Student: The target is a transcriptional regulatory protein from Geomicrobium: MIRVLICEDDFRVANVHESLVGQFSSFKCVGKATNVQTMMDQINEQDIDLILLDLYLPDGLGVEQIMNVKAAAPNVDIIVITASDERDHVQQAIRYGVYDYIIKSHSFERLEQSLANYVSYFNLMNRSAPFDQEHIDQLLERSLKPESSDFSDLPKGIDGMTLQHVQQLLKAMAEGVTAEEMGENLGASRTTARRYLEYLIQLERAVAMPVYGVVGRPERKYFLK

The starting binder is a nanobody, numbered sequentially along its chain: QVQLVESGGGLVQAGGSLRLSCAASGSTFGYQVMGWYRQAPGKQRELVAAIVDDGIINYADSVKGRFTISRDNAKNTVYLQMNSLKPGDTAVYYCNLFLLYSGLTEDYWGQGTQVTVSS

Where do they meet?

Tutor: Mainly along the target helix running from F11 to Q23, and at the target loop from K104 to F108. The binder's CDR1 and CDR3 reach both, while CDR2 lies along the helix. All structures and outcomes here come from comparing computed models, not from measurements.

Student: V to T at position 52: keep or toss?

Tutor: Keep; predicted binding improves, and this mutant becomes the reference, the design that new changes are made in and compared with. Both side chains rest against target N15 from CDR2. Threonine's hydroxyl may suit that polar neighbour better, though the pose also shifts, so the cause is uncertain.

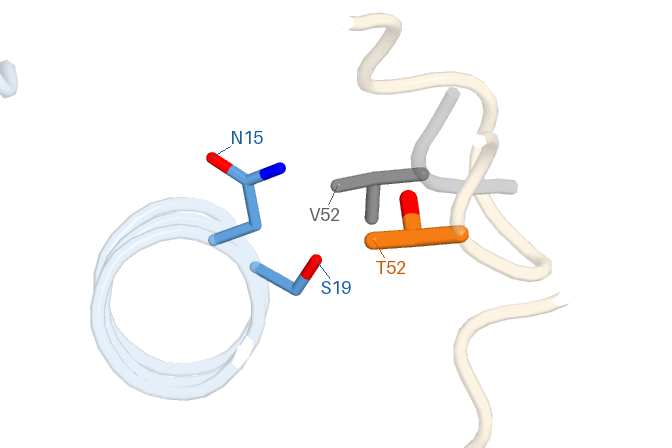
V to T at position 52 beside target N15 and S19, with the old side chain gray, the new one orange and target residues blue. Throughout, dashed lines are the polar contacts of just the one model drawn; some don't hold up in repeat predictions, and the text doesn't count them.

Student: True or false: Y to N at position 101 would outperform the reference.

Tutor: False, they are predicted to tie, so the reference stays. In the shifted pose, this CDR3 tyrosine only grazes target F108, and asparagine makes no lasting contact. There seems to be little to lose.

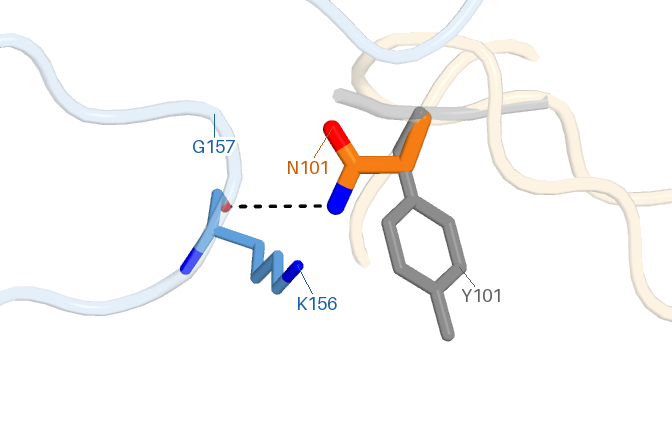
Y to N at position 101, with the old binder laid onto the new pose and target K156 and G157 drawn.

Student: If you tried S to R at position 27 with L to R at position 100, what would you anticipate?

Tutor: A steep decline in predicted binding, with no reliable pose. Binder S27 in CDR1 has no stable contact, but L100 in CDR3 sits against target V13, V16 and F108. Putting a charge into that hydrophobic patch is the likelier problem, though neither change is tested alone.

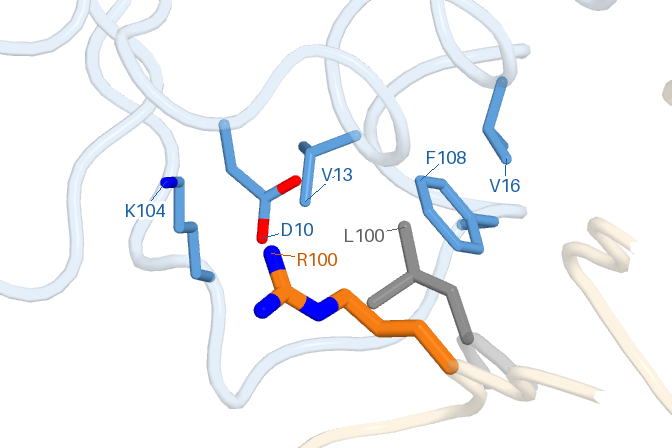
L to R at position 100, laid onto the reference pose near target D10, V13, V16, K104 and F108.

Student: Does F to Y at position 98 with G to S at position 103 strengthen or weaken the complex?

Tutor: Weakens it, in the model. Either ring at binder position 98 lies against target R12 and V13. Further along CDR3, the glycine's backbone hydrogen bond with target K104 gives way to serine touching target S105. The lost bond or the ring's added hydroxyl could be responsible.

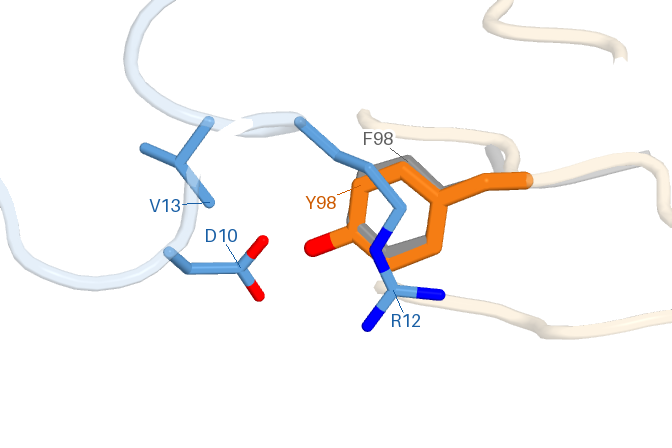
F to Y at position 98 beside target D10, R12 and V13.

Student: What is the expected outcome of Y to S at position 31 with D to A at position 107?

Tutor: Probably much diminished binding, and the mutant cannot be placed with confidence. In the reference, binder Y31 covers target V16, L20 and F108 and hydrogen-bonds to E112, while binder D107 forms a salt bridge with target R12. Serine is too small to replace the ring and alanine has no charge, so either loss could matter.

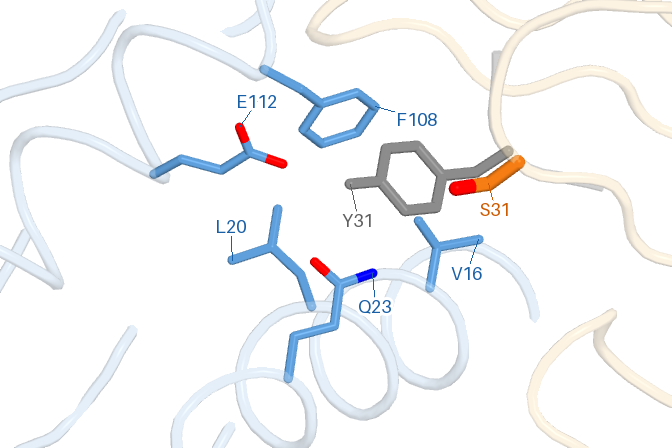
Y to S at position 31, laid onto the reference pose near target V16, L20, Q23, F108 and E112.

Student: N to R at position 96: keep or toss?

Tutor: Toss; predicted binding worsens sharply, leaving no dependable pose. This CDR3 asparagine only brushes target R12. A long, positive arginine there may crowd and repel R12, perhaps disturbing its salt bridge to the binder.

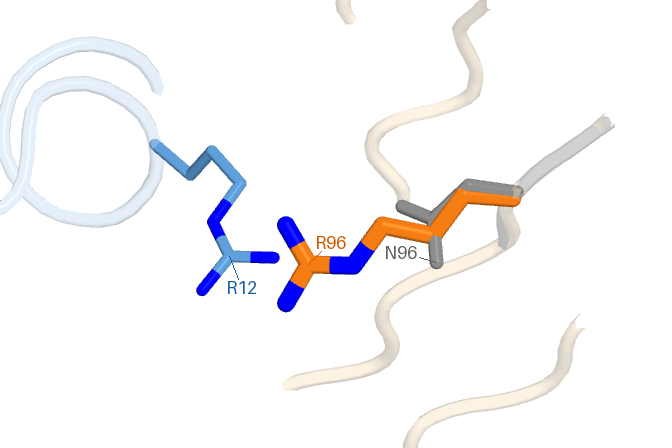
N to R at position 96, laid onto the reference pose beside target R12.

Student: True or false: S to G at position 102 would beat the reference.

Tutor: False, the prediction is about level, and the reference stands. The CDR3 serine skims the target loop from K104 to F108. With glycine the pose shifts, but light contact with target S105, H106 and F108 remains, suggesting that the side chain adds little.

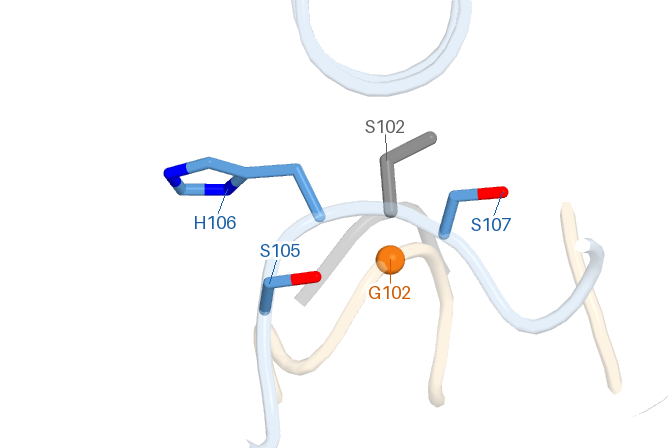
S to G at position 102, with the old binder laid onto the new pose near target S105, H106 and S107.

Student: What would you anticipate from N to Y at position 58 with Y to H at position 101?

Tutor: A large predicted decline, with no trustworthy pose. Binder N58 in CDR2 leans on target F11 and hydrogen-bonds to target N15, an arrangement a bulky tyrosine may not reproduce. Since position 101 barely reaches target F108 and tolerates asparagine, suspicion falls on position 58, without proof.

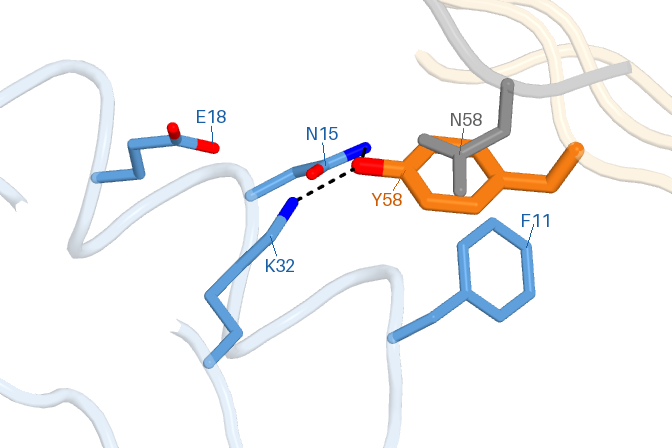
N to Y at position 58, with target F11, N15, E18 and K32.

Student: Does Y to E at position 31 with D to G at position 107 strengthen or weaken the complex?

Tutor: It is predicted to weaken it greatly, and no convincing pose emerges. Glutamate would bring a charge to target V16, L20 and F108, where the ring sits, and glycine cannot form the salt bridge with target R12. The two effects cannot be separated here.

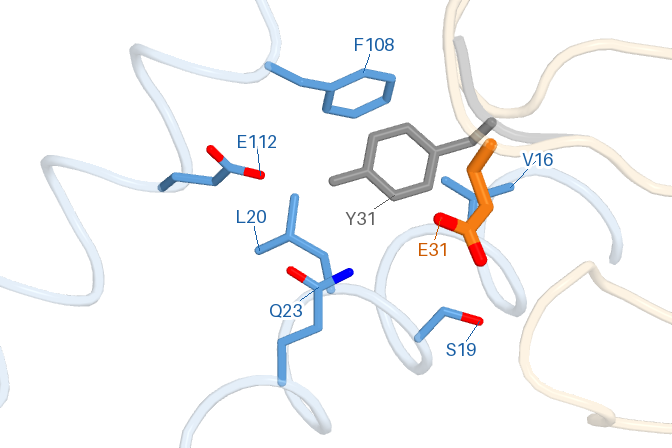
Y to E at position 31, laid onto the reference pose near target V16, S19, L20, Q23, F108 and E112.

Student: What is the expected outcome of Y to S at position 31 with G to I at position 103?

Tutor: Probably far weaker binding, again without a reliable pose. Binder D107 is retained this time, but the ring over the target's hydrophobic patch is gone. Isoleucine might also restrict the backbone that bonds to target K104, so position 31 cannot take all the blame.

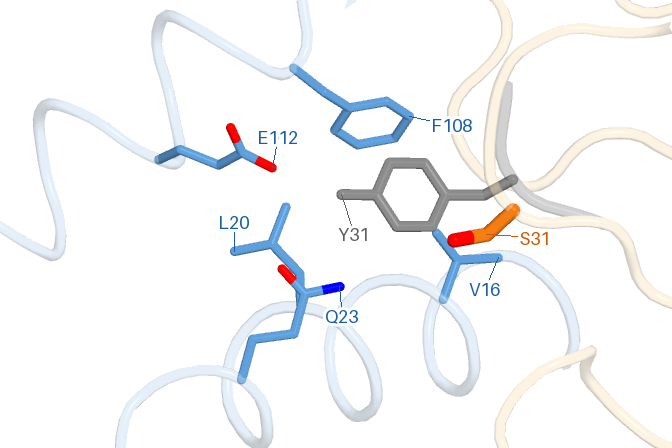
Y to S at position 31, laid onto the reference pose beside target V16, L20, Q23, F108 and E112.

Student: D to A at position 53 with Y to N at position 101: keep or toss?

Tutor: Keep; modelled binding improves, and this is the new reference. Position 53 in CDR2 has no steady contact before or after, and position 101 loses its faint touch on target F108, so the contacts don't explain the gain. Because the change at 101 ties on its own, the alanine probably contributes, alone or in combination.

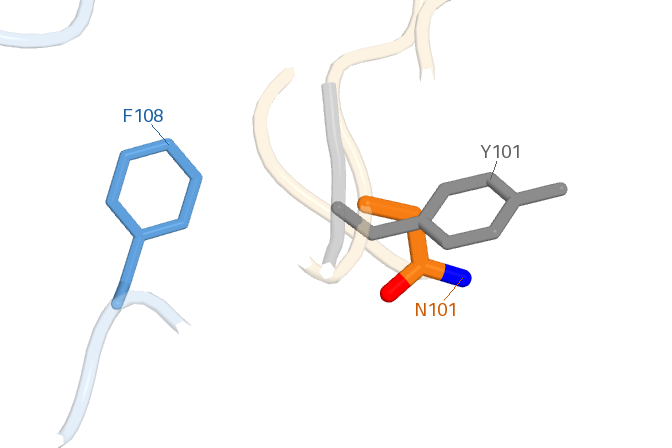
Y to N at position 101 near target F108.

Student: True or false: L to V at position 99 with S to G at position 102 would outperform that reference.

Tutor: True, it is predicted to, and both changes carry forward. Neither residue at position 99 holds a target contact, and position 102 still only skims the target loop. However, binder N101 gains a hydrogen bond to the backbone of target H106, and binder G103 gains a backbone-to-backbone bond with target S105. Together, the smaller residues may let CDR3 settle against that loop.

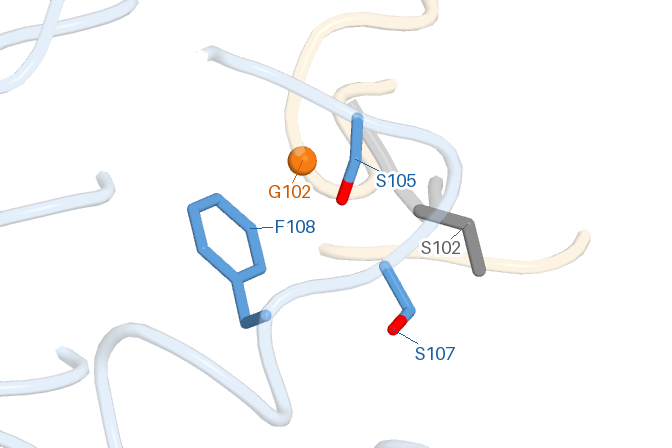
S to G at position 102, with the old binder laid onto the new pose near target S105, S107 and F108.

Student: If you tried D to T at position 54, what would you anticipate?

Tutor: A decline in computed binding. Threonine keeps this CDR2 position's hydrogen bond to target S19 and also presses against it, while binder Y31 loses its own contact with S19. The branched side chain may compete for space, or the lost charge may matter.

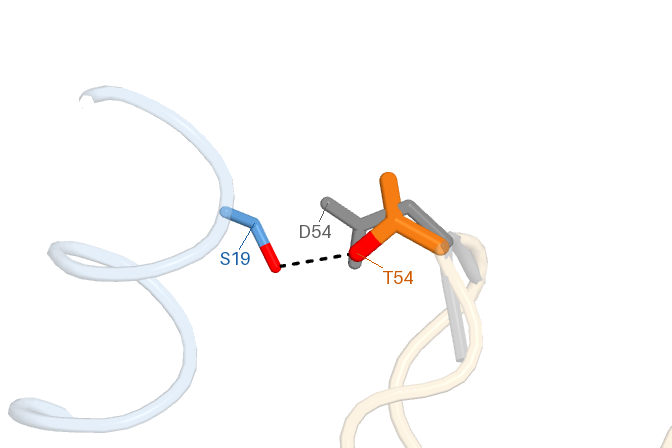
D to T at position 54, with the old binder laid onto the new pose beside target S19.

Student: Does F to Y at position 98 with N to G at position 101 strengthen or weaken the complex?

Tutor: Weakens it considerably, by prediction. The tyrosine keeps contact with target R12 but loses V13, the glycine gives up the bond to target H106, and binder Y31 comes away from target S19. Both mutants with tyrosine at position 98 fare worse, which hints that the hydroxyl fits poorly, but each carries a second change.

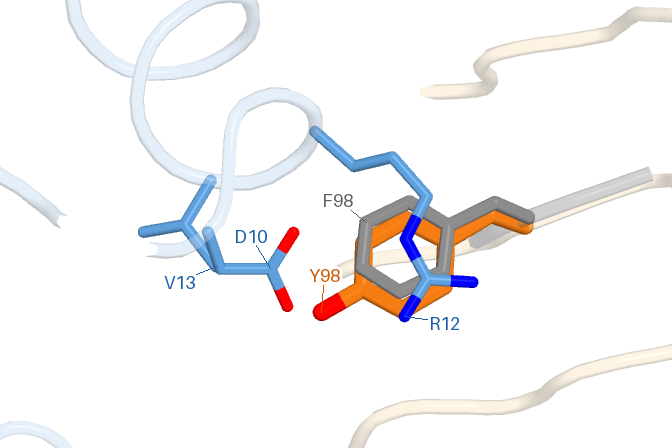
F to Y at position 98, with target D10, R12 and V13.

Student: Which design is best overall?

Tutor: The one combining V to T at position 52, D to A at 53, L to V at 99, Y to N at 101 and S to G at 102: QVQLVESGGGLVQAGGSLRLSCAASGSTFGYQVMGWYRQAPGKQRELVAAITADGIINYADSVKGRFTISRDNAKNTVYLQMNSLKPGDTAVYYCNLFVLNGGLTEDYWGQGTQVTVSS

It is predicted to bind far better than the starting nanobody, with a confidently modelled interface. Binder residues 30 to 32 and A53 now also meet target Y212, and binder F29 touches target M209.

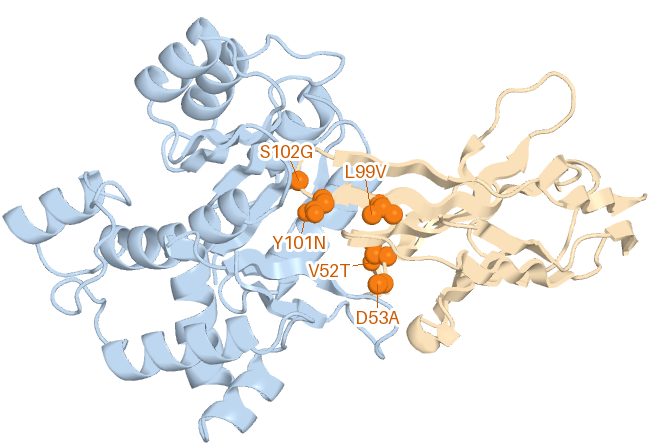
The final complex, with the target pale blue, the binder pale orange and side chains that differ from the start as orange spheres.

Student: So what does this target want from a binder?

Tutor: The predictions favor aromatic or aliphatic side chains over target V13, V16, L20 and F108, supplied by binder Y31, F98 and L100, and an acidic partner for target R12, supplied by D107. They favor compact polar residues facing target N15 and S19, namely binder T52, D54 and N58, with alanine at 53. Against target S105 and H106, they favor a CDR3 with small hydrogen-bonding residues at 101 and 103.

They disfavor arginine at binder position 96 and threonine at 54. On the less certain evidence of paired changes, they also argue against charge in the hydrophobic patch, larger side chains at 58 or 103, tyrosine at 98, and losing the ring at 31 or the acid at 107.